Client: What is the target, and where does the binder sit?

Consultant: It is an M15 family metallopeptidase from Bacillota, possibly just one domain. The site combines a largely nonpolar helical face, edged with glutamates, and neighboring strands and loops. Our 93-residue minibinder meets it mainly through its third and fourth helices. All structures and binding effects here are computed predictions, not laboratory measurements.

Client: These are the sequences.

Target: MDKGVSFNGSYYSVQGKSGDIVIANKHYPLAADYNPGEDPTAVAALHELIAAMQAEGYAISDQYSGFRSYETQVDLYQSYVNQDGAAAADRYSARPGYSEHQTGLAFDL

Starting binder: DDFDFDFPSSGGKASVFSGFFRLFVARILSGDVEEFREFVAEFFEKLDEMDVEDSVKRVSKKFAELMLEALESGNENVSLFLLARFYRFLRNQ

Modelled complex:
Amino acid sequence: MDKGVSFNGSYYSVQGKSGDIVIANKHYPLAADYNPGEDPTAVAALHELIAAMQAEGYAISDQYSGFRSYETQVDLYQSYVNQDGAAAADRYSARPGYSEHQTGLAFDL
Amino acid sequence: DDFDFDFPSSGGKASVFSGFFRLFVARILSGDVEEFREFVAEFFEKLDEMDVEDSVKRVSKKFAELMLEALESGNENVSLFLLARFYRFLRNQ
């Protein structure tokens, strides 16, 4: 039993000072219809970060992997399973509902 | 613990920063913006004394600045996700 965790029909969360703090991991799935899109504050921060890293000479692209809907993750996960089998796919890809990318807060650089 | 954000210190520069990650988590979850601002200033002071590349220092400062900006705007989620990105950055150094 996880203390302080609640579910609102879309995601599990803990209470923060300014609102819900979303939880997305193997224990706490996101609802299939949860579809927030990219978080605009997260995107703005990401762009500032990319610019700062490029200025330091890091080989980082401004092309990133960001928000993925549940449906997109279904297709992506299935393609990995078809290619490599479920055991291999689970090592590098989340199953639908378990991807932090569905929160709109996660970006792969 | 159920809400313990665990940042293993193996790999890259993450071990040099290991003590700070738990403090970052605790400060963000408290939601006390002024306390977090003070913590960031202390982090910058200690960071400047660390034996890591200057580029790593400057990028680390940018991560901390963005985490603070997110917290100031009431975006605890964004601040925590930036912390997770910072951890991954350091692991790759």

We compare each variant with the parent sequence, meaning the best design so far. What would you anticipate from Phe89Gln, in the binder's fourth helix?

Consultant: Essentially no change in predicted binding. Phe89 rests against the target's Met53 and Tyr58, while glutamine reaches only Met53. The ring seems dispensable, but without a gain the parent sequence stays.

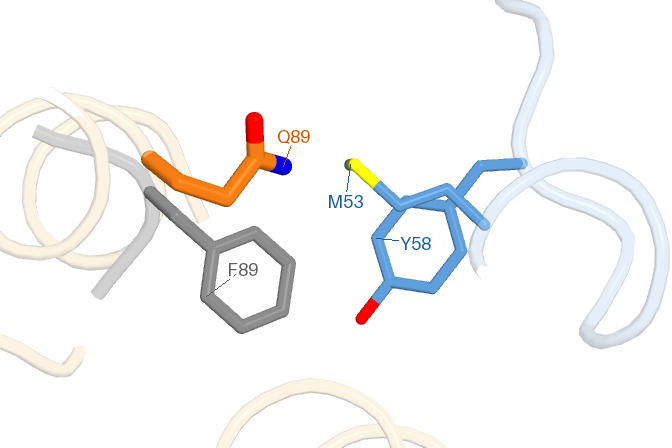
Phe89Gln beside the target's Met53 and Tyr58, with the old side chain gray, the new one orange and target residues blue. These views use one predicted model apiece and draw its polar contacts as dashes; the text goes by what most predictions agree on, which may be fewer bonds.

Client: Is Leu66Lys, in the third helix, a better binder than the parent sequence?

Consultant: No, it is predicted to be poorer. Leucine covers the target's Ala45, Glu48 and Leu49. Lysine forms a salt bridge with Glu48 and keeps Leu49, but leaves Ala45. The bridge probably cannot repay the cost of putting a charge against nonpolar surface.

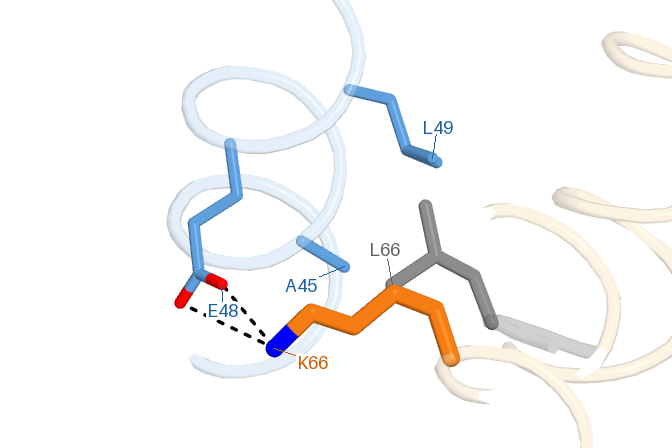
Leu66Lys with the target's Ala45, Glu48 and Leu49.

Client: Is Ser55Lys + Val59Ile going to bind worse?

Consultant: No, about equally in the prediction, so neither is kept. Both lie in the third helix. Lysine still touches the target's Glu56 and Tyr58 but lacks serine's hydrogen bond to Tyr58. Isoleucine retains valine's contacts with Met53 and Glu56, trading Tyr58 for Ala52.

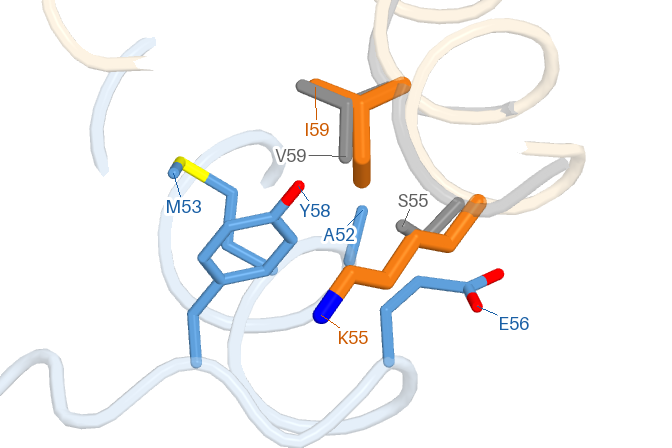
Ser55Lys + Val59Ile with the target's Ala52, Met53, Glu56 and Tyr58.

Client: Rate Asp2Lys + Glu76Trp as a modification.

Consultant: Very harmful to predicted binding. Glu76, in the fourth helix, hydrogen-bonds to the backbone of the target's Lys17 and Ser18. Tryptophan lies along the same loop and bonds to Ser18, but loses those backbone bonds. Binder position 2, in the N-terminal loop, merely gives up a faint touch on the target's Met1. I suspect the tryptophan, though the pair cannot be separated.

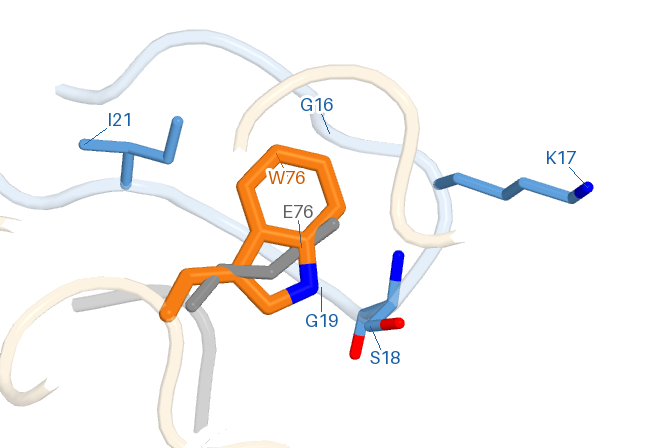
Glu76Trp with the target's Gly16, Lys17, Ser18, Gly19 and Ile21.

Client: Categorise Phe81Met: affinity-enhancing, reducing or neutral?

Consultant: Affinity-enhancing, as modelled, and it joins the parent sequence. This fourth-helix residue switches from the target's Leu105 to Ala42 and Phe107. A flexible nonpolar chain may fit there better than a rigid ring. The gain comes even though the binder's Leu66 leaves the target's Ala45 and its Arg88 loses a salt bridge to Glu100.

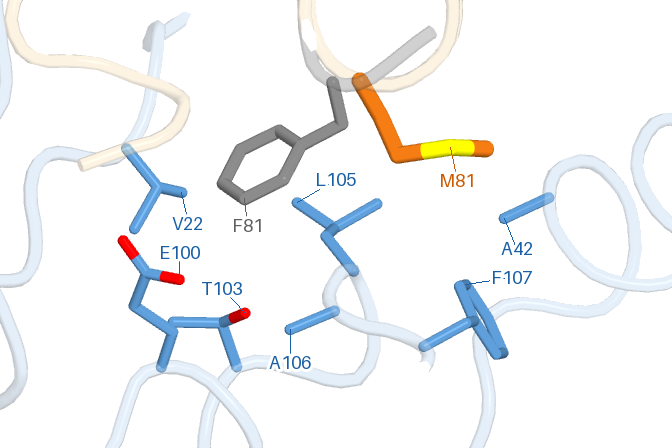
Phe81Met among target residues including Ala42, Leu105 and Phe107.

Client: What would you expect from Val78Leu, a turn away?

Consultant: A predicted decline. Both side chains touch the target's Thr41 and Ala42, but with leucine the binder's Met81 loses Ala42 and its Leu82 loses Ala45. The extra bulk may keep those neighbors from settling.

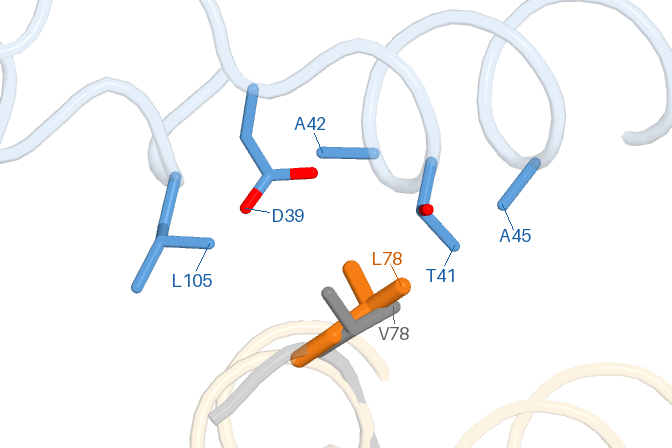
Val78Leu with the target's Asp39, Thr41, Ala42, Ala45 and Leu105.

Client: Does Leu66Glu + Arg85Lys improve on the parent sequence?

Consultant: No, it is predicted to be far poorer, with no reliable bound arrangement to inspect. In the parent sequence, Leu66 lies against the target's Glu48 and Leu49, while fourth-helix Arg85 touches Leu109 and hydrogen-bonds to the Phe107 backbone. A new acid beside Glu48 could be repelled, but lysine may contribute too.

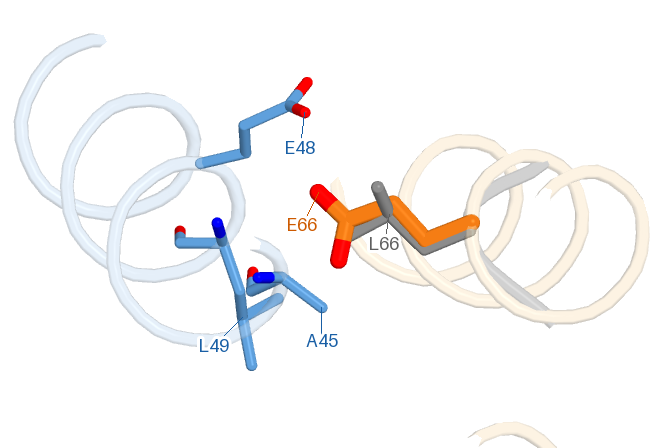
Leu66Glu laid onto the earlier design's pose, with the target's Ala45, Glu48 and Leu49.

Client: Will Leu66Asp alone bind worse?

Consultant: Yes, far worse in the prediction, and again its placement is uncertain. An acid here is enough by itself to do the damage. Aspartate presumably removes the nonpolar cover from the target's Leu49 while facing a like charge on Glu48.

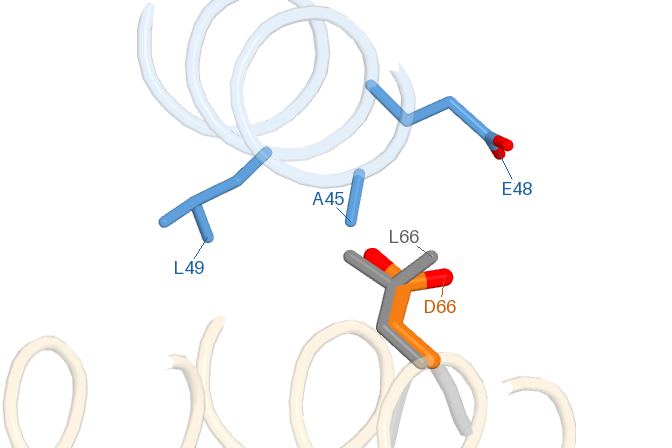
Leu66Asp laid onto the earlier design's pose, with the target's Ala45, Glu48 and Leu49.

Client: How do you rate Asp2Glu?

Consultant: Most likely neutral for predicted binding. The binder's aspartate has no lasting contact, and the longer glutamate only brushes the target's Glu100. We keep the parent sequence.

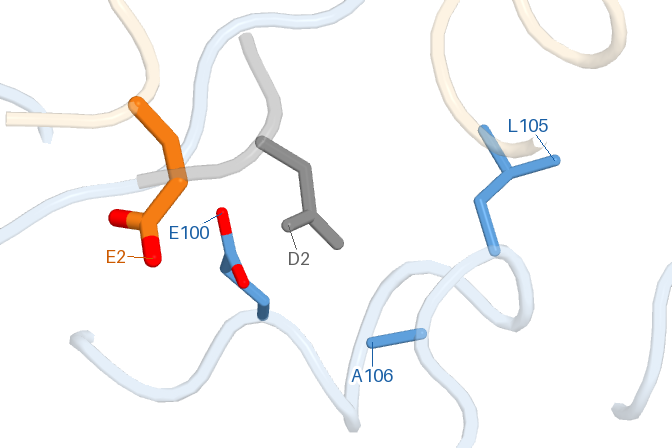
Asp2Glu with the target's Glu100, Leu105 and Ala106.

Client: Which category fits Asp2Asn + Phe5Tyr, both in that loop?

Consultant: Affinity-neutral, as computed, so neither carries forward. Asparagine gains contact with the target's Asn25, and tyrosine grazes Ile21 and Val22 where phenylalanine grazes Ile21. The binder's Phe3 also gains a backbone hydrogen bond with the target's Ala24. Added contacts evidently need not bring a benefit.

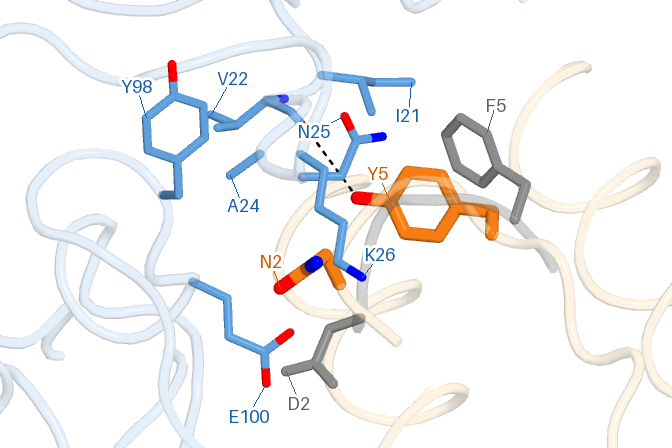
Asp2Asn + Phe5Tyr, with the old binder laid onto the new pose, near target residues including Ile21, Val22, Ala24 and Asn25.

Client: What do you anticipate for Leu66Phe?

Consultant: Essentially unchanged predicted binding, so leucine stays. The ring covers the target's Glu48 and Leu49 as leucine does, although the binder's Lys62 loses its salt bridge to Glu48. Given the charged variants, nonpolar character seems to matter more here than exact shape.

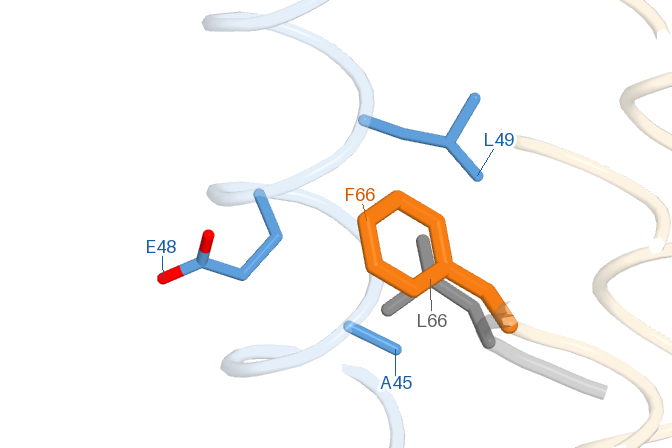
Leu66Phe with the target's Ala45, Glu48 and Leu49.

Client: Is Glu69Arg, further along the third helix, a better binder?

Consultant: No, it is predicted to be on par and is not kept. It replaces a like-charge pairing with the target's Glu48 by a salt bridge. That looks attractive, but water may screen these charges enough that neither matters much.

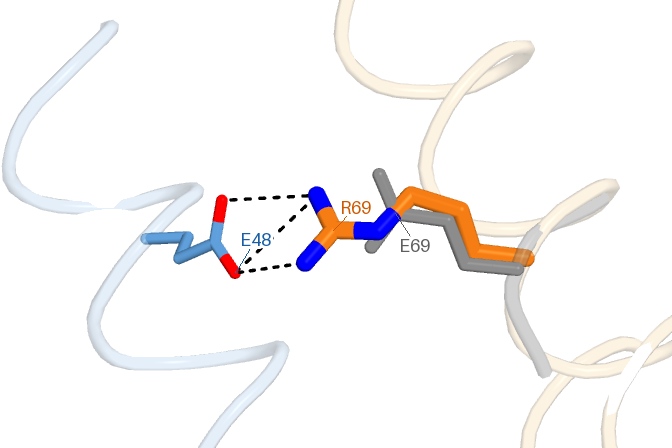
Glu69Arg with the target's Glu48.

Client: Is Phe5Val going to bind worse?

Consultant: No, the model has them about equal. Phenylalanine only skims the target's Ile21 and valine makes no persistent contact, so there seems little to lose. The parent sequence stands.

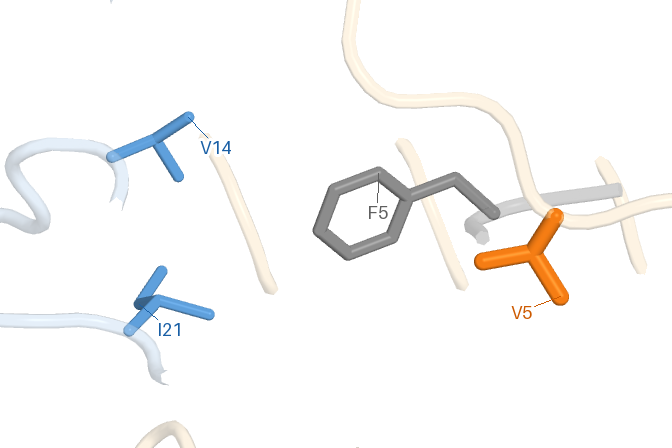
Phe5Val with the target's Val14 and Ile21.

Client: Rate Ser10Lys.

Consultant: Probably neutral for predicted binding, and not retained. Neither side chain at this binder loop position engages the target steadily, so the added charge has no obvious partner.

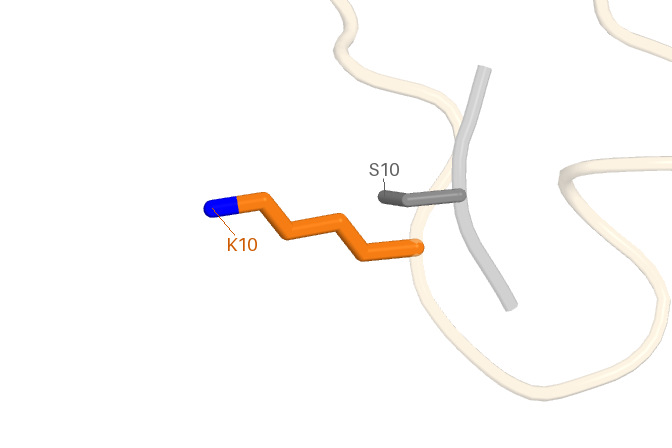
Ser10Lys, with no target residue close enough to be drawn.

Client: How would you categorise Arg85Gln?

Consultant: Predicted to be affinity-enhancing, so it enters the parent sequence. Glutamine preserves arginine's hydrogen bond to the target's Phe107 backbone and its contact with Leu109, and adds Leu46. The binder's Arg88 now bonds to that backbone too. A shorter, uncharged donor plausibly suits these nonpolar surroundings better.

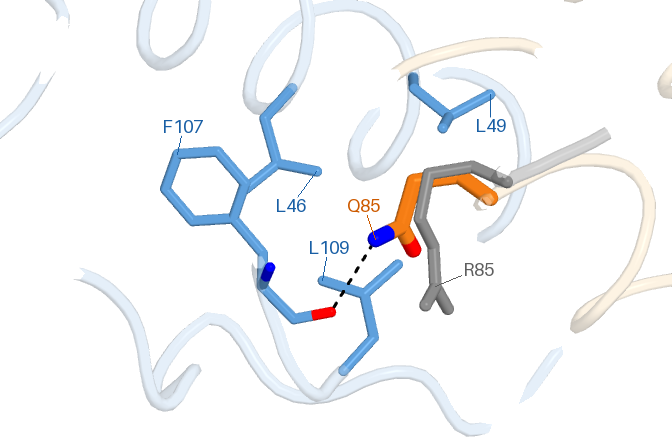
Arg85Gln with the target's Leu46, Leu49, Phe107 and Leu109.

Client: What would you expect from Asp2Pro + Phe63Ile?

Consultant: A predicted improvement, and both are kept. The binder's Asp2 only grazes the target's Lys3, whereas proline rests on the target's Asp2 and Ile23. In the third helix, isoleucine touches the target's Leu49 just as phenylalanine does. The binder's Phe3 also gains Ile21, and its Gln85 gains Leu49. Proline may steady the loop, or isoleucine may allow closer packing; neither can be credited alone.

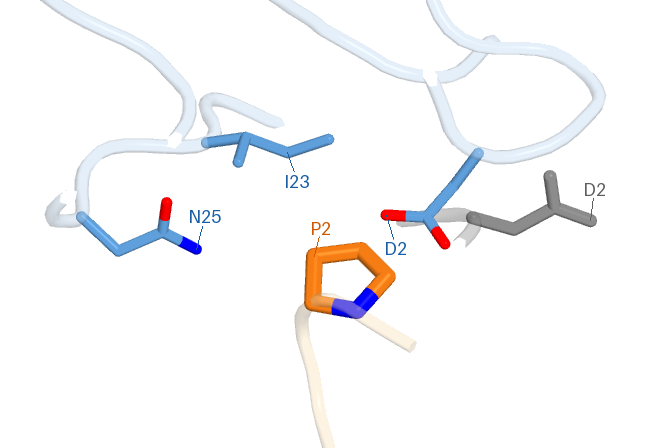
Asp2Pro, with the old binder laid onto the new pose, beside the target's Asp2, Ile23 and Asn25.

Client: Which design is best overall?

Consultant: The one carrying Asp2Pro + Phe63Ile + Phe81Met + Arg85Gln. It is predicted to bind far better than the starting binder, with a confidently modelled interface.

Final binder: DPFDFDFPSSGGKASVFSGFFRLFVARILSGDVEEFREFVAEFFEKLDEMDVEDSVKRVSKKIAELMLEALESGNENVSLMLLAQFYRFLRNQ

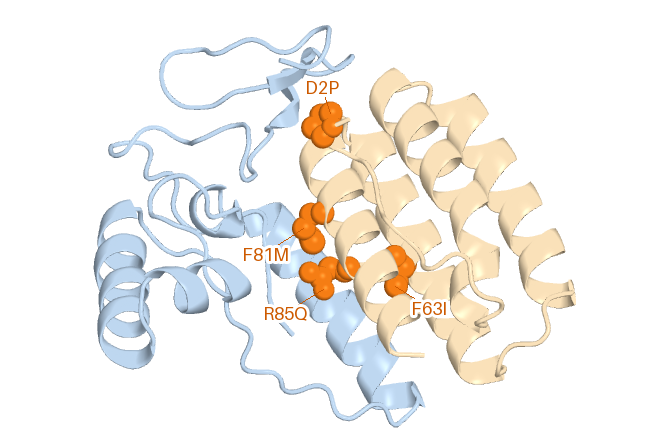
The whole final complex, with the target pale blue, the binder pale orange and side chains that differ from the start as orange spheres.

Client: So what does this target want from a binder?

Consultant: The predictions favor well-fitted nonpolar side chains against its helical face: leucine or phenylalanine at binder position 66 over the target's Leu49, compact valine at 78 against Thr41 and Ala42, and methionine at 81 between Ala42 and Phe107. The binder's Val59, Ile63 and Leu82 extend that surface.

Around it, they favor hydrogen bonds to the target's backbone. Glutamine at binder position 85 reaches Phe107, and Glu76 holds Lys17 and Ser18, though its role is not isolated. The binder's Asn77 bonds to Asp20 and Val22 but is untested. Proline at 2 and isoleucine at 63 are supported only as a pair.

They argue against charge at binder position 66, especially an acid, against extra bulk at 78, and tentatively against tryptophan at 76. The substitutions tried at 5, 10, 69 and 89 matter little, and a new salt bridge to the target's Glu48 brings no predicted gain from either position that offers one.